The target is a DUF4375 domain-containing protein from Planctomycetia. Its binding site is built from helices and nearby loops.

Target sequence: MAYWDGSPAGNDYAFVHVGVYVSRIQQQMFEDIENVIEKSYPEQSVIASLQCIRLLASEFSQGVSGSFRKKQFQQAKDKFYEWYEKVHTKIPSKYREDVLKSAEVEFERFEQDVLKINKGE

The starting binder is a 68-residue minibinder: GPDLERLKRLVRKKLKSLPELLKEDQVNGLVALAFRIAEQNGIDSGKFSDDDKDEVKEVVKQIVKEHN

The predicted pose of the binder on its target:
Amino acid sequence: MAYWDGSPAGNDYAFVHVGVYVSRIQQQMFEDIENVIEKSYPEQSVIASLQCIRLLASEFSQGVSGSFRKKQFQQAKDKFYEWYEKVHTKIPSKYREDVLKSAEVEFERFEQDVLKINKGE
Amino acid sequence: GPDLERLKRLVRKKLKSLPELLKEDQVNGLVALAFRIAEQNGIDSGKFSDDDKDEVKEVVKQIVKEHN
């Protein structure tokens, strides 16, 4: 029997499919950040993509994500900062600081909710 | 370590029961399931290194390859 509860992803089939959705978001995220860095485009989807991955992983997965681990998270974080350093002066000044702050909030939440780094609780 | 080897055995057993999911585009979902299997069996995969986790992924990839 492939079920462990009656929740929407409480079975093997659905659980695997959610993992595939995470993988697809991950792939698109890395392709998009490379493109906007290359083109010096002052908009990016990395933080929104990380938020989607976090919500899917935490809602349907407990602990270590099979497709998005510390290495992939660090890579996404590094690419965001690479993008920001290159294009931040092109971000409207009234939002520039908030773009950085909101990214850092998401990085912190992702570490807590998905990676469980230093989890004691 | 013994927990890693036990998890690999559990993953092999489980995936053989799911032939319709053994496709290349499902590998990352199957890896997520592998770590759910660890949780279900009291294995603390949070203590696994990235290399250990990559070994689990390689087991999944091998099973998928053998099926196809």

Mutations always belong to the binder, while residues written like Phe15 belong to the target unless stated otherwise. The site has a largely nonpolar surface around Trp4, Phe15 and Val16, a neighbouring stretch from Phe60 to Ser67, and charges at Asp12, Arg69 and Lys71. Every structure and binding verdict here is computed, not measured. Each design is compared with the best so far, called the working design.

Q: Loop leucine 21 rests against Tyr13 and Val16, and valine 31 in helix 2 against Gly66. Is a design with leucine 21 to histidine and valine 31 to threonine worth synthesizing for tighter binding?

A: No, it is predicted to bind far worse. No reliable bound arrangement emerges, possibly because both mutations put polar groups into nonpolar contacts.

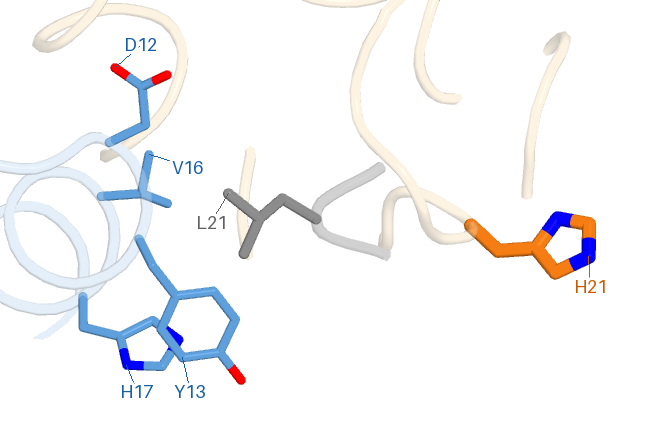
Leucine 21 to histidine is overlaid on the earlier pose, with the old side chain gray, the new one orange, and target Asp12, Tyr13, Val16 and His17 blue. In every panel, a dashed line is a polar contact in that particular model; the text goes by what most predictions agree on, which may be fewer bonds.

Q: In helix 2, asparagine 28 hydrogen-bonds to Ser23 and touches Ser67, while alanine 32 grazes Phe15. How does binding shift with asparagine 28 to glycine and alanine 32 to phenylalanine?

A: Predicted binding shifts upward, and this becomes the working design. Glycine gives up the hydrogen bond, but the phenylalanine nestles among Phe15, Val18, Gly19, Val22, Phe60, Gly63 and Val64. It probably fills a hydrophobic pocket, though neither mutation is tested alone.

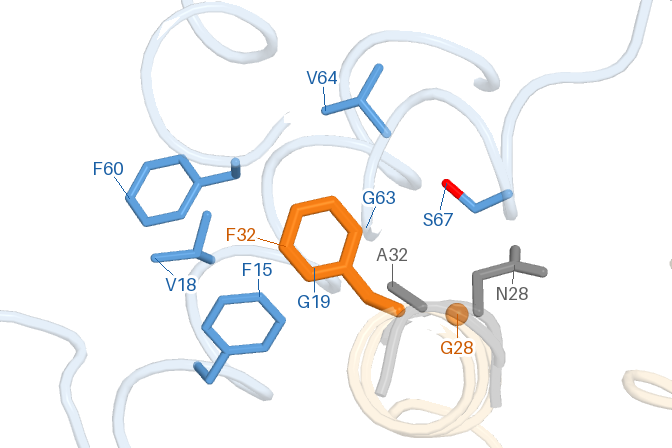
Alanine 32 to phenylalanine and asparagine 28 to glycine, with target Phe15, Val18, Phe60 and Val64.

Q: Loop glutamate 20 brushes Met1, and aspartate 54 in helix 3 forms salt bridges with Arg69 and Lys71. Would binding be better or worse after glutamate 20 to leucine and aspartate 54 to tryptophan?

A: Worse, by prediction. Neither new side chain holds a contact, and losing the salt bridges is the likely cost.

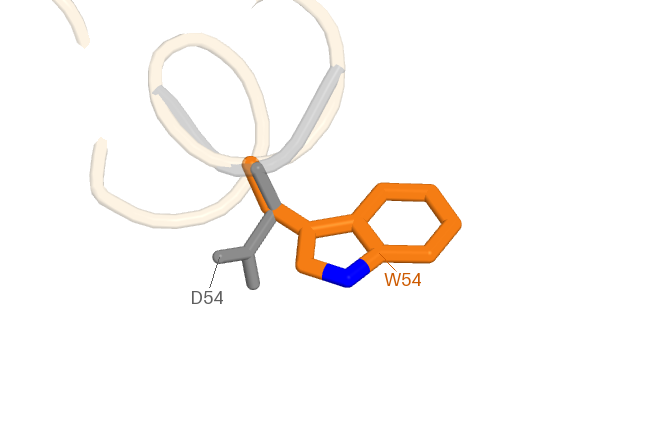
Aspartate 54 to tryptophan, with the old binder overlaid on the new pose.

Q: In helix 2, phenylalanine 35 lies against Gly66, and arginine 36 against Trp4 and Phe15. Is phenylalanine 35 to tryptophan with arginine 36 to methionine worth making?

A: Probably not; computed binding looks unchanged. Both keep their partners, suggesting methionine can replace arginine's long stem. Tryptophan adds a hydrogen bond to the Gly66 backbone, while binder Asp54 loses its bridge to Lys71.

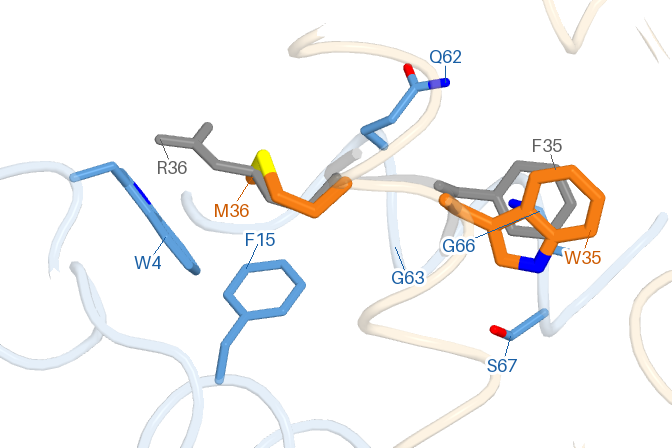
Phenylalanine 35 to tryptophan and arginine 36 to methionine, with target Trp4, Phe15 and Gly66.

Q: Glutamate 20 skims Met1, and lysine 57 in helix 3 sits near the similarly charged Arg69. Does binding shift with glutamate 20 to lysine and lysine 57 to leucine?

A: No shift is predicted. The new lysine finds no partner, leucine only grazes Arg69, and binder Leu33 loses Phe15. Any relief from repulsion seems small or offset.

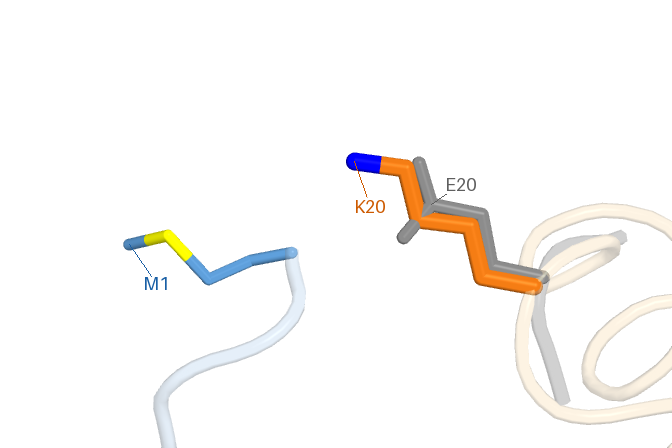
Glutamate 20 to lysine, with target Met1.

Q: Loop leucine 18 touches Met1 and Asp12, and arginine 36 leans on Trp4 and Phe15. Is binding better or worse after leucine 18 to arginine and arginine 36 to valine?

A: Far worse, the prediction says, with no dependable complex. Valine may be too short for the aromatic rings, but the new arginine could also be responsible.

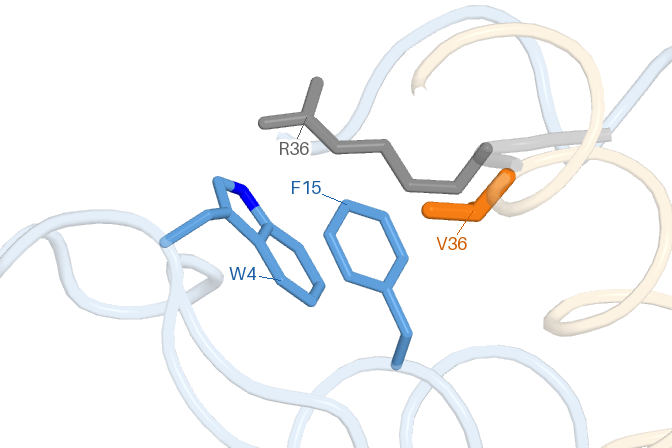
Arginine 36 to valine, with target Trp4 and Phe15.

Q: Aspartate 25 in helix 2 grazes Val20, and aspartate 54 pairs with Arg69 and Lys71. Is aspartate 25 to tyrosine with aspartate 54 to glutamate worth synthesizing?

A: No, expected binding is much weaker, and the binder cannot be placed reliably. Glutamate keeps the charge, so its extra length or tyrosine's bulk may be the trouble.

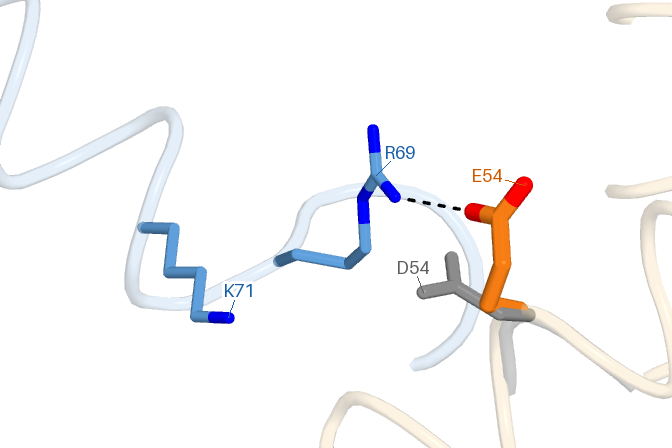
Aspartate 54 to glutamate, with target Arg69 and Lys71.

Q: Loop serine 45 hydrogen-bonds to Gln62, and aspartate 54 bridges Arg69 and Lys71. How does binding respond to serine 45 to leucine and aspartate 54 to glutamine?

A: Modelled binding shifts downward. Leucine merely rests on Gln62, and glutamine hydrogen-bonds to Arg69, probably a poor trade for two salt bridges.

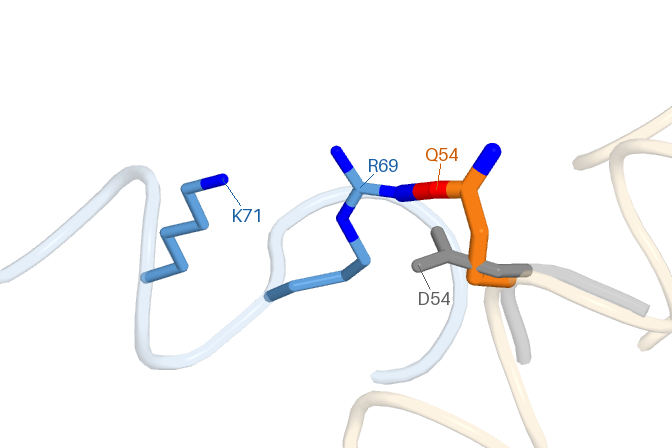
Aspartate 54 to glutamine, with target Arg69 and Lys71.

Q: Leucine 33 in helix 2 covers Trp4, Phe15 and Val16, sharing both rings with arginine 36. Would leucine 33 to glycine and arginine 36 to aspartate help or hurt?

A: They hurt predicted binding badly, leaving no trustworthy pose. Both remove nonpolar surface, and glycine may also loosen the helix.

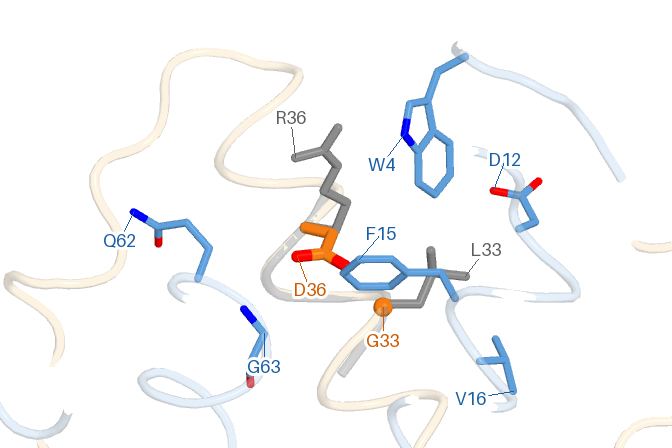
Leucine 33 to glycine and arginine 36 to aspartate, overlaid on the earlier pose with target Trp4, Phe15 and Val16.

Q: Leucine 30 in helix 2 just reaches Val16, and lysine 57 neighbours Arg69. Is leucine 30 to phenylalanine with lysine 57 to aspartate worth making?

A: No, it is expected to bind worse. The ring settles on Val16 and aspartate forms a salt bridge with Arg69, while binder Leu21 loses Val16. These contacts do not readily explain the decline.

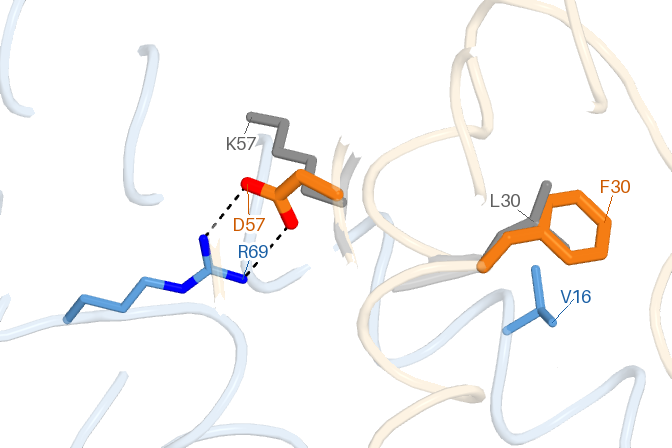
Leucine 30 to phenylalanine and lysine 57 to aspartate, with target Val16 and Arg69.

Q: Lysine 14 in helix 1 pairs with Asp12, and leucine 33 contacts Trp4, Phe15 and Val16. Does binding move with lysine 14 to asparagine and leucine 33 to phenylalanine?

A: It is predicted to fall. The salt bridge disappears, and the ring touches Asp12 in place of Trp4. Either change could be costly.

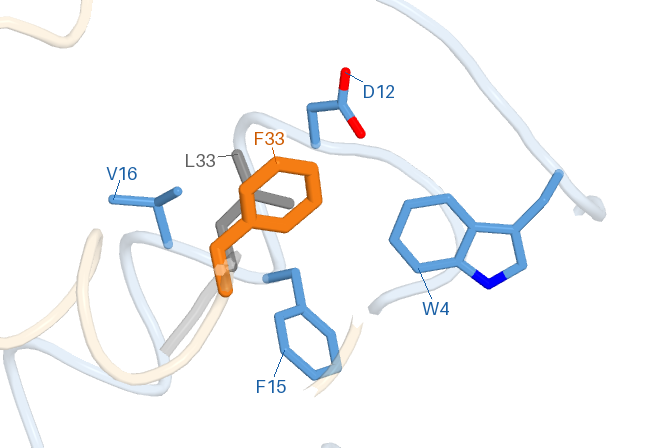
Leucine 33 to phenylalanine, with target Trp4, Asp12, Phe15 and Val16.

Q: Arginine 36 lies on Trp4 and Phe15, while loop glycine 46 has no lasting contact. Is binding better or worse after arginine 36 to lysine and glycine 46 to tyrosine?

A: Better, by prediction, and both mutations are carried forward. Lysine keeps both rings. Tyrosine hydrogen-bonds to the Gln62 backbone and lies against Gln62, Ser65 and Lys116. Binder Glu39 and Ser45 also gain hydrogen bonds, so the benefit plausibly comes from a broader interface.

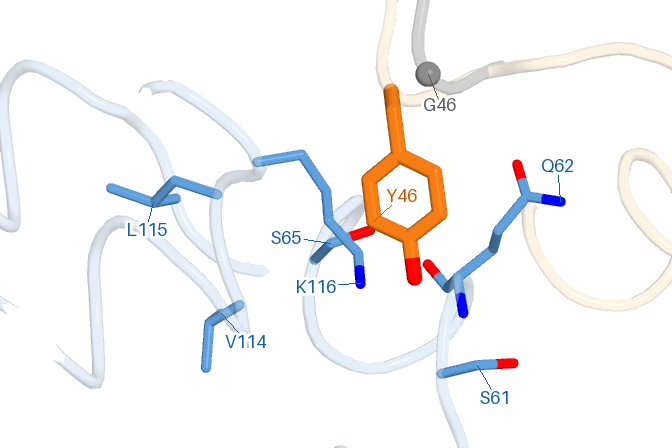
Glycine 46 to tyrosine, with target Gln62, Ser65 and Lys116.

Q: Phenylalanine 32 fills its pocket, and glutamate 39 in helix 2 hydrogen-bonds to Ser61 and touches Gln62. Is phenylalanine 32 to glutamate with glutamate 39 to leucine worth synthesizing?

A: No, computed binding is far worse. The new glutamate keeps only Gly19 and bonds to Ser67, leucine finds no partner, and the binder loop's hydrogen bonds to Gln62 vanish. A charge probably suits this greasy pocket poorly.

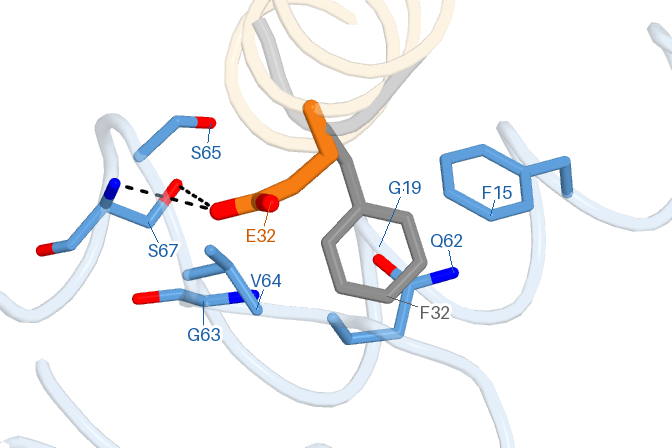
Phenylalanine 32 to glutamate, with target Phe15, Gly19 and Ser67.

Q: Aspartate 25 brushes Val20, and phenylalanine 32 occupies the pocket. How does binding shift with aspartate 25 to isoleucine and phenylalanine 32 to serine?

A: Downward, in the model. Isoleucine reaches Arg24, while serine contacts only Val64, bonding to its backbone. The pocket is presumably left mostly empty.

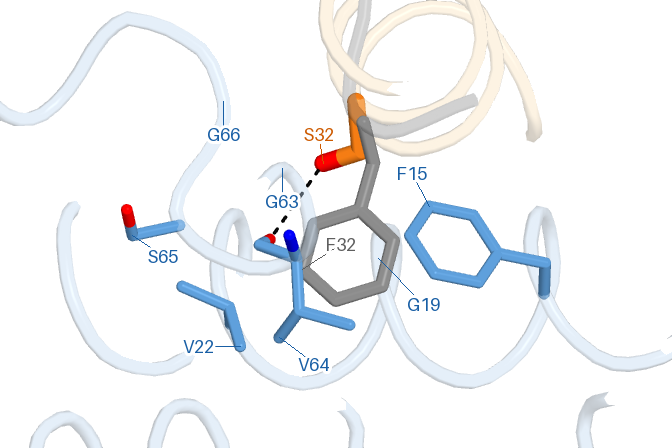
Phenylalanine 32 to serine, with target Phe15, Gly19, Val22 and Val64.

Q: Phenylalanine 32 sits in the pocket, and tyrosine 46 on Gln62, Ser65 and Lys116. Would reverting phenylalanine 32 to alanine and tyrosine 46 to glycine be better or worse?

A: Worse, according to the prediction. Both small residues only skim the target, supporting the idea that one or both rings matter.

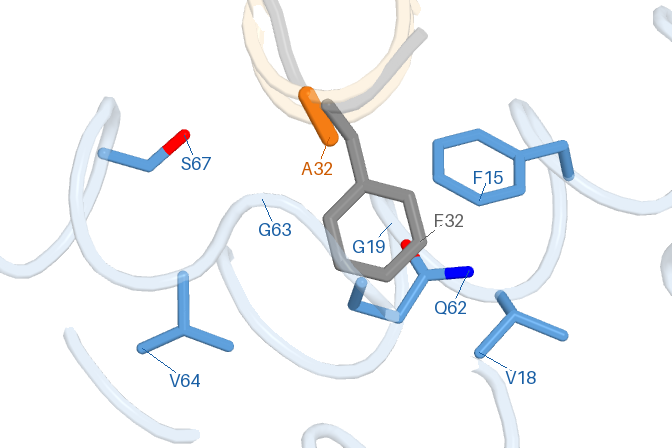
Phenylalanine 32 to alanine, with target Phe15, Gly19 and Gly63.

Q: Phenylalanine 32 spans the pocket, and glutamate 39 meets Ser61 and Gln62. Is phenylalanine 32 to valine with glutamate 39 to asparagine worth making?

A: No, weaker binding is predicted. Valine misses Val18, Val22 and Phe60, suggesting that reach matters as well as greasiness. Asparagine still touches Gln62 but lacks the Ser61 bond, and the loop's bonds to Gln62 are lost.

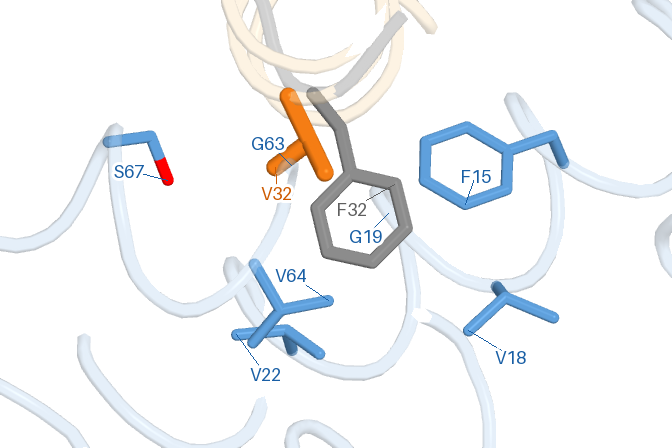
Phenylalanine 32 to valine, with target Phe15, Val18, Val22 and Val64.

Q: Lysine 14 bridges to Asp12, and phenylalanine 32 holds the pocket. What happens to binding with lysine 14 to glutamine and phenylalanine 32 to valine?

A: Predicted binding drops sharply. Valine makes the same reduced contacts, and glutamine holds none. The steeper fall than in the previous design hints that the Asp12 salt bridge matters.

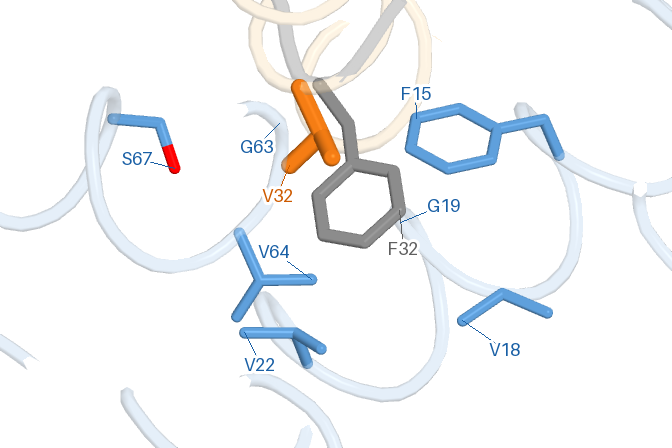
Phenylalanine 32 to valine, with target Phe15, Gly19, Gly63 and Val64.

Q: Leucine 33 now touches Trp4 and Val16, and phenylalanine 35 covers Gly66. Is binding better or worse after leucine 33 to isoleucine and phenylalanine 35 to glutamine?

A: Far worse, as modelled. Isoleucine moves to Asp12, glutamine bonds to the Val64 backbone, and binder Phe32 loses Val18, Phe60 and Gly63. The original neighbours may help seat that ring.

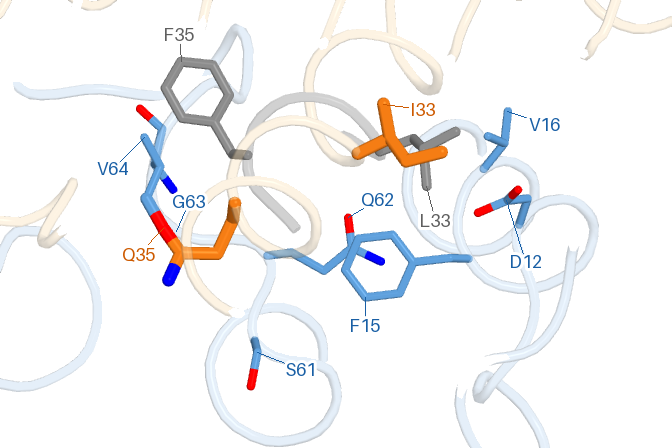
Leucine 33 to isoleucine and phenylalanine 35 to glutamine, with target Asp12, Phe15, Val16 and Val64.

Q: In helix 2, glutamine 26 grazes Val16 and Val20, while isoleucine 37 has no stable target contact. Is glutamine 26 to asparagine with isoleucine 37 to valine worth synthesizing?

A: Yes, likely: predicted binding improves, and both mutations are kept. Asparagine settles against Val16, while valine stays off the target. So modest a contact change leaves the gain largely unexplained.

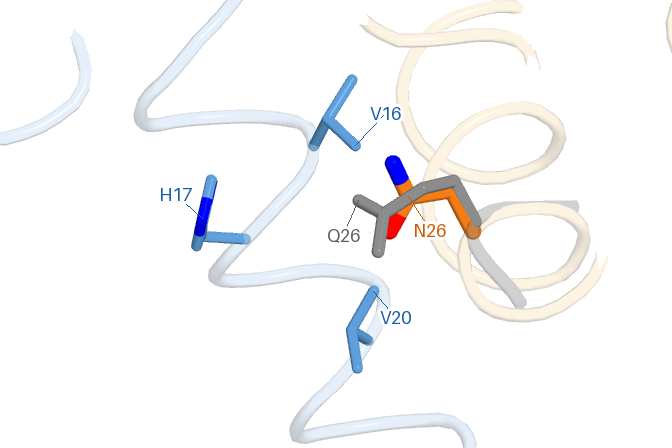
Glutamine 26 to asparagine, with target Val16, His17 and Val20.

That design is the best overall, predicted to bind far better than the start. It carries glutamine 26 to asparagine, asparagine 28 to glycine, alanine 32 to phenylalanine, arginine 36 to lysine, isoleucine 37 to valine and glycine 46 to tyrosine.

Final sequence: GPDLERLKRLVRKKLKSLPELLKEDNVGGLVFLAFKVAEQNGIDSYKFSDDDKDEVKEVVKQIVKEHN

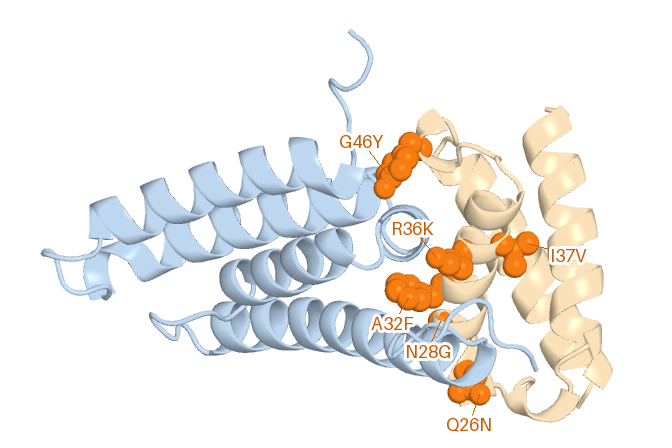
The whole final complex, with the target pale blue, the binder pale orange and side chains that differ from the start as orange spheres.

Because mutations come in pairs, the lessons for single positions are inferences. The predictions favor a large aromatic residue at binder position 32, reaching Val18, Val22 and Phe60. Around it they favor leucine at 33, an aromatic ring at 35 over Gly66, and a long, flexible side chain at 36 against Trp4 and Phe15. The best design extends this core with tyrosine 46 and serine 45 at Gln62, and keeps its loop leucines at 18 and 21.

They also favor matched charges, with binder Lys14 facing Asp12 and binder Asp54 facing Arg69 and Lys71. They argue against small or charged residues at 32, short ones at 36, and replacing the residues at 14, 33 or 54, even with close chemical relatives.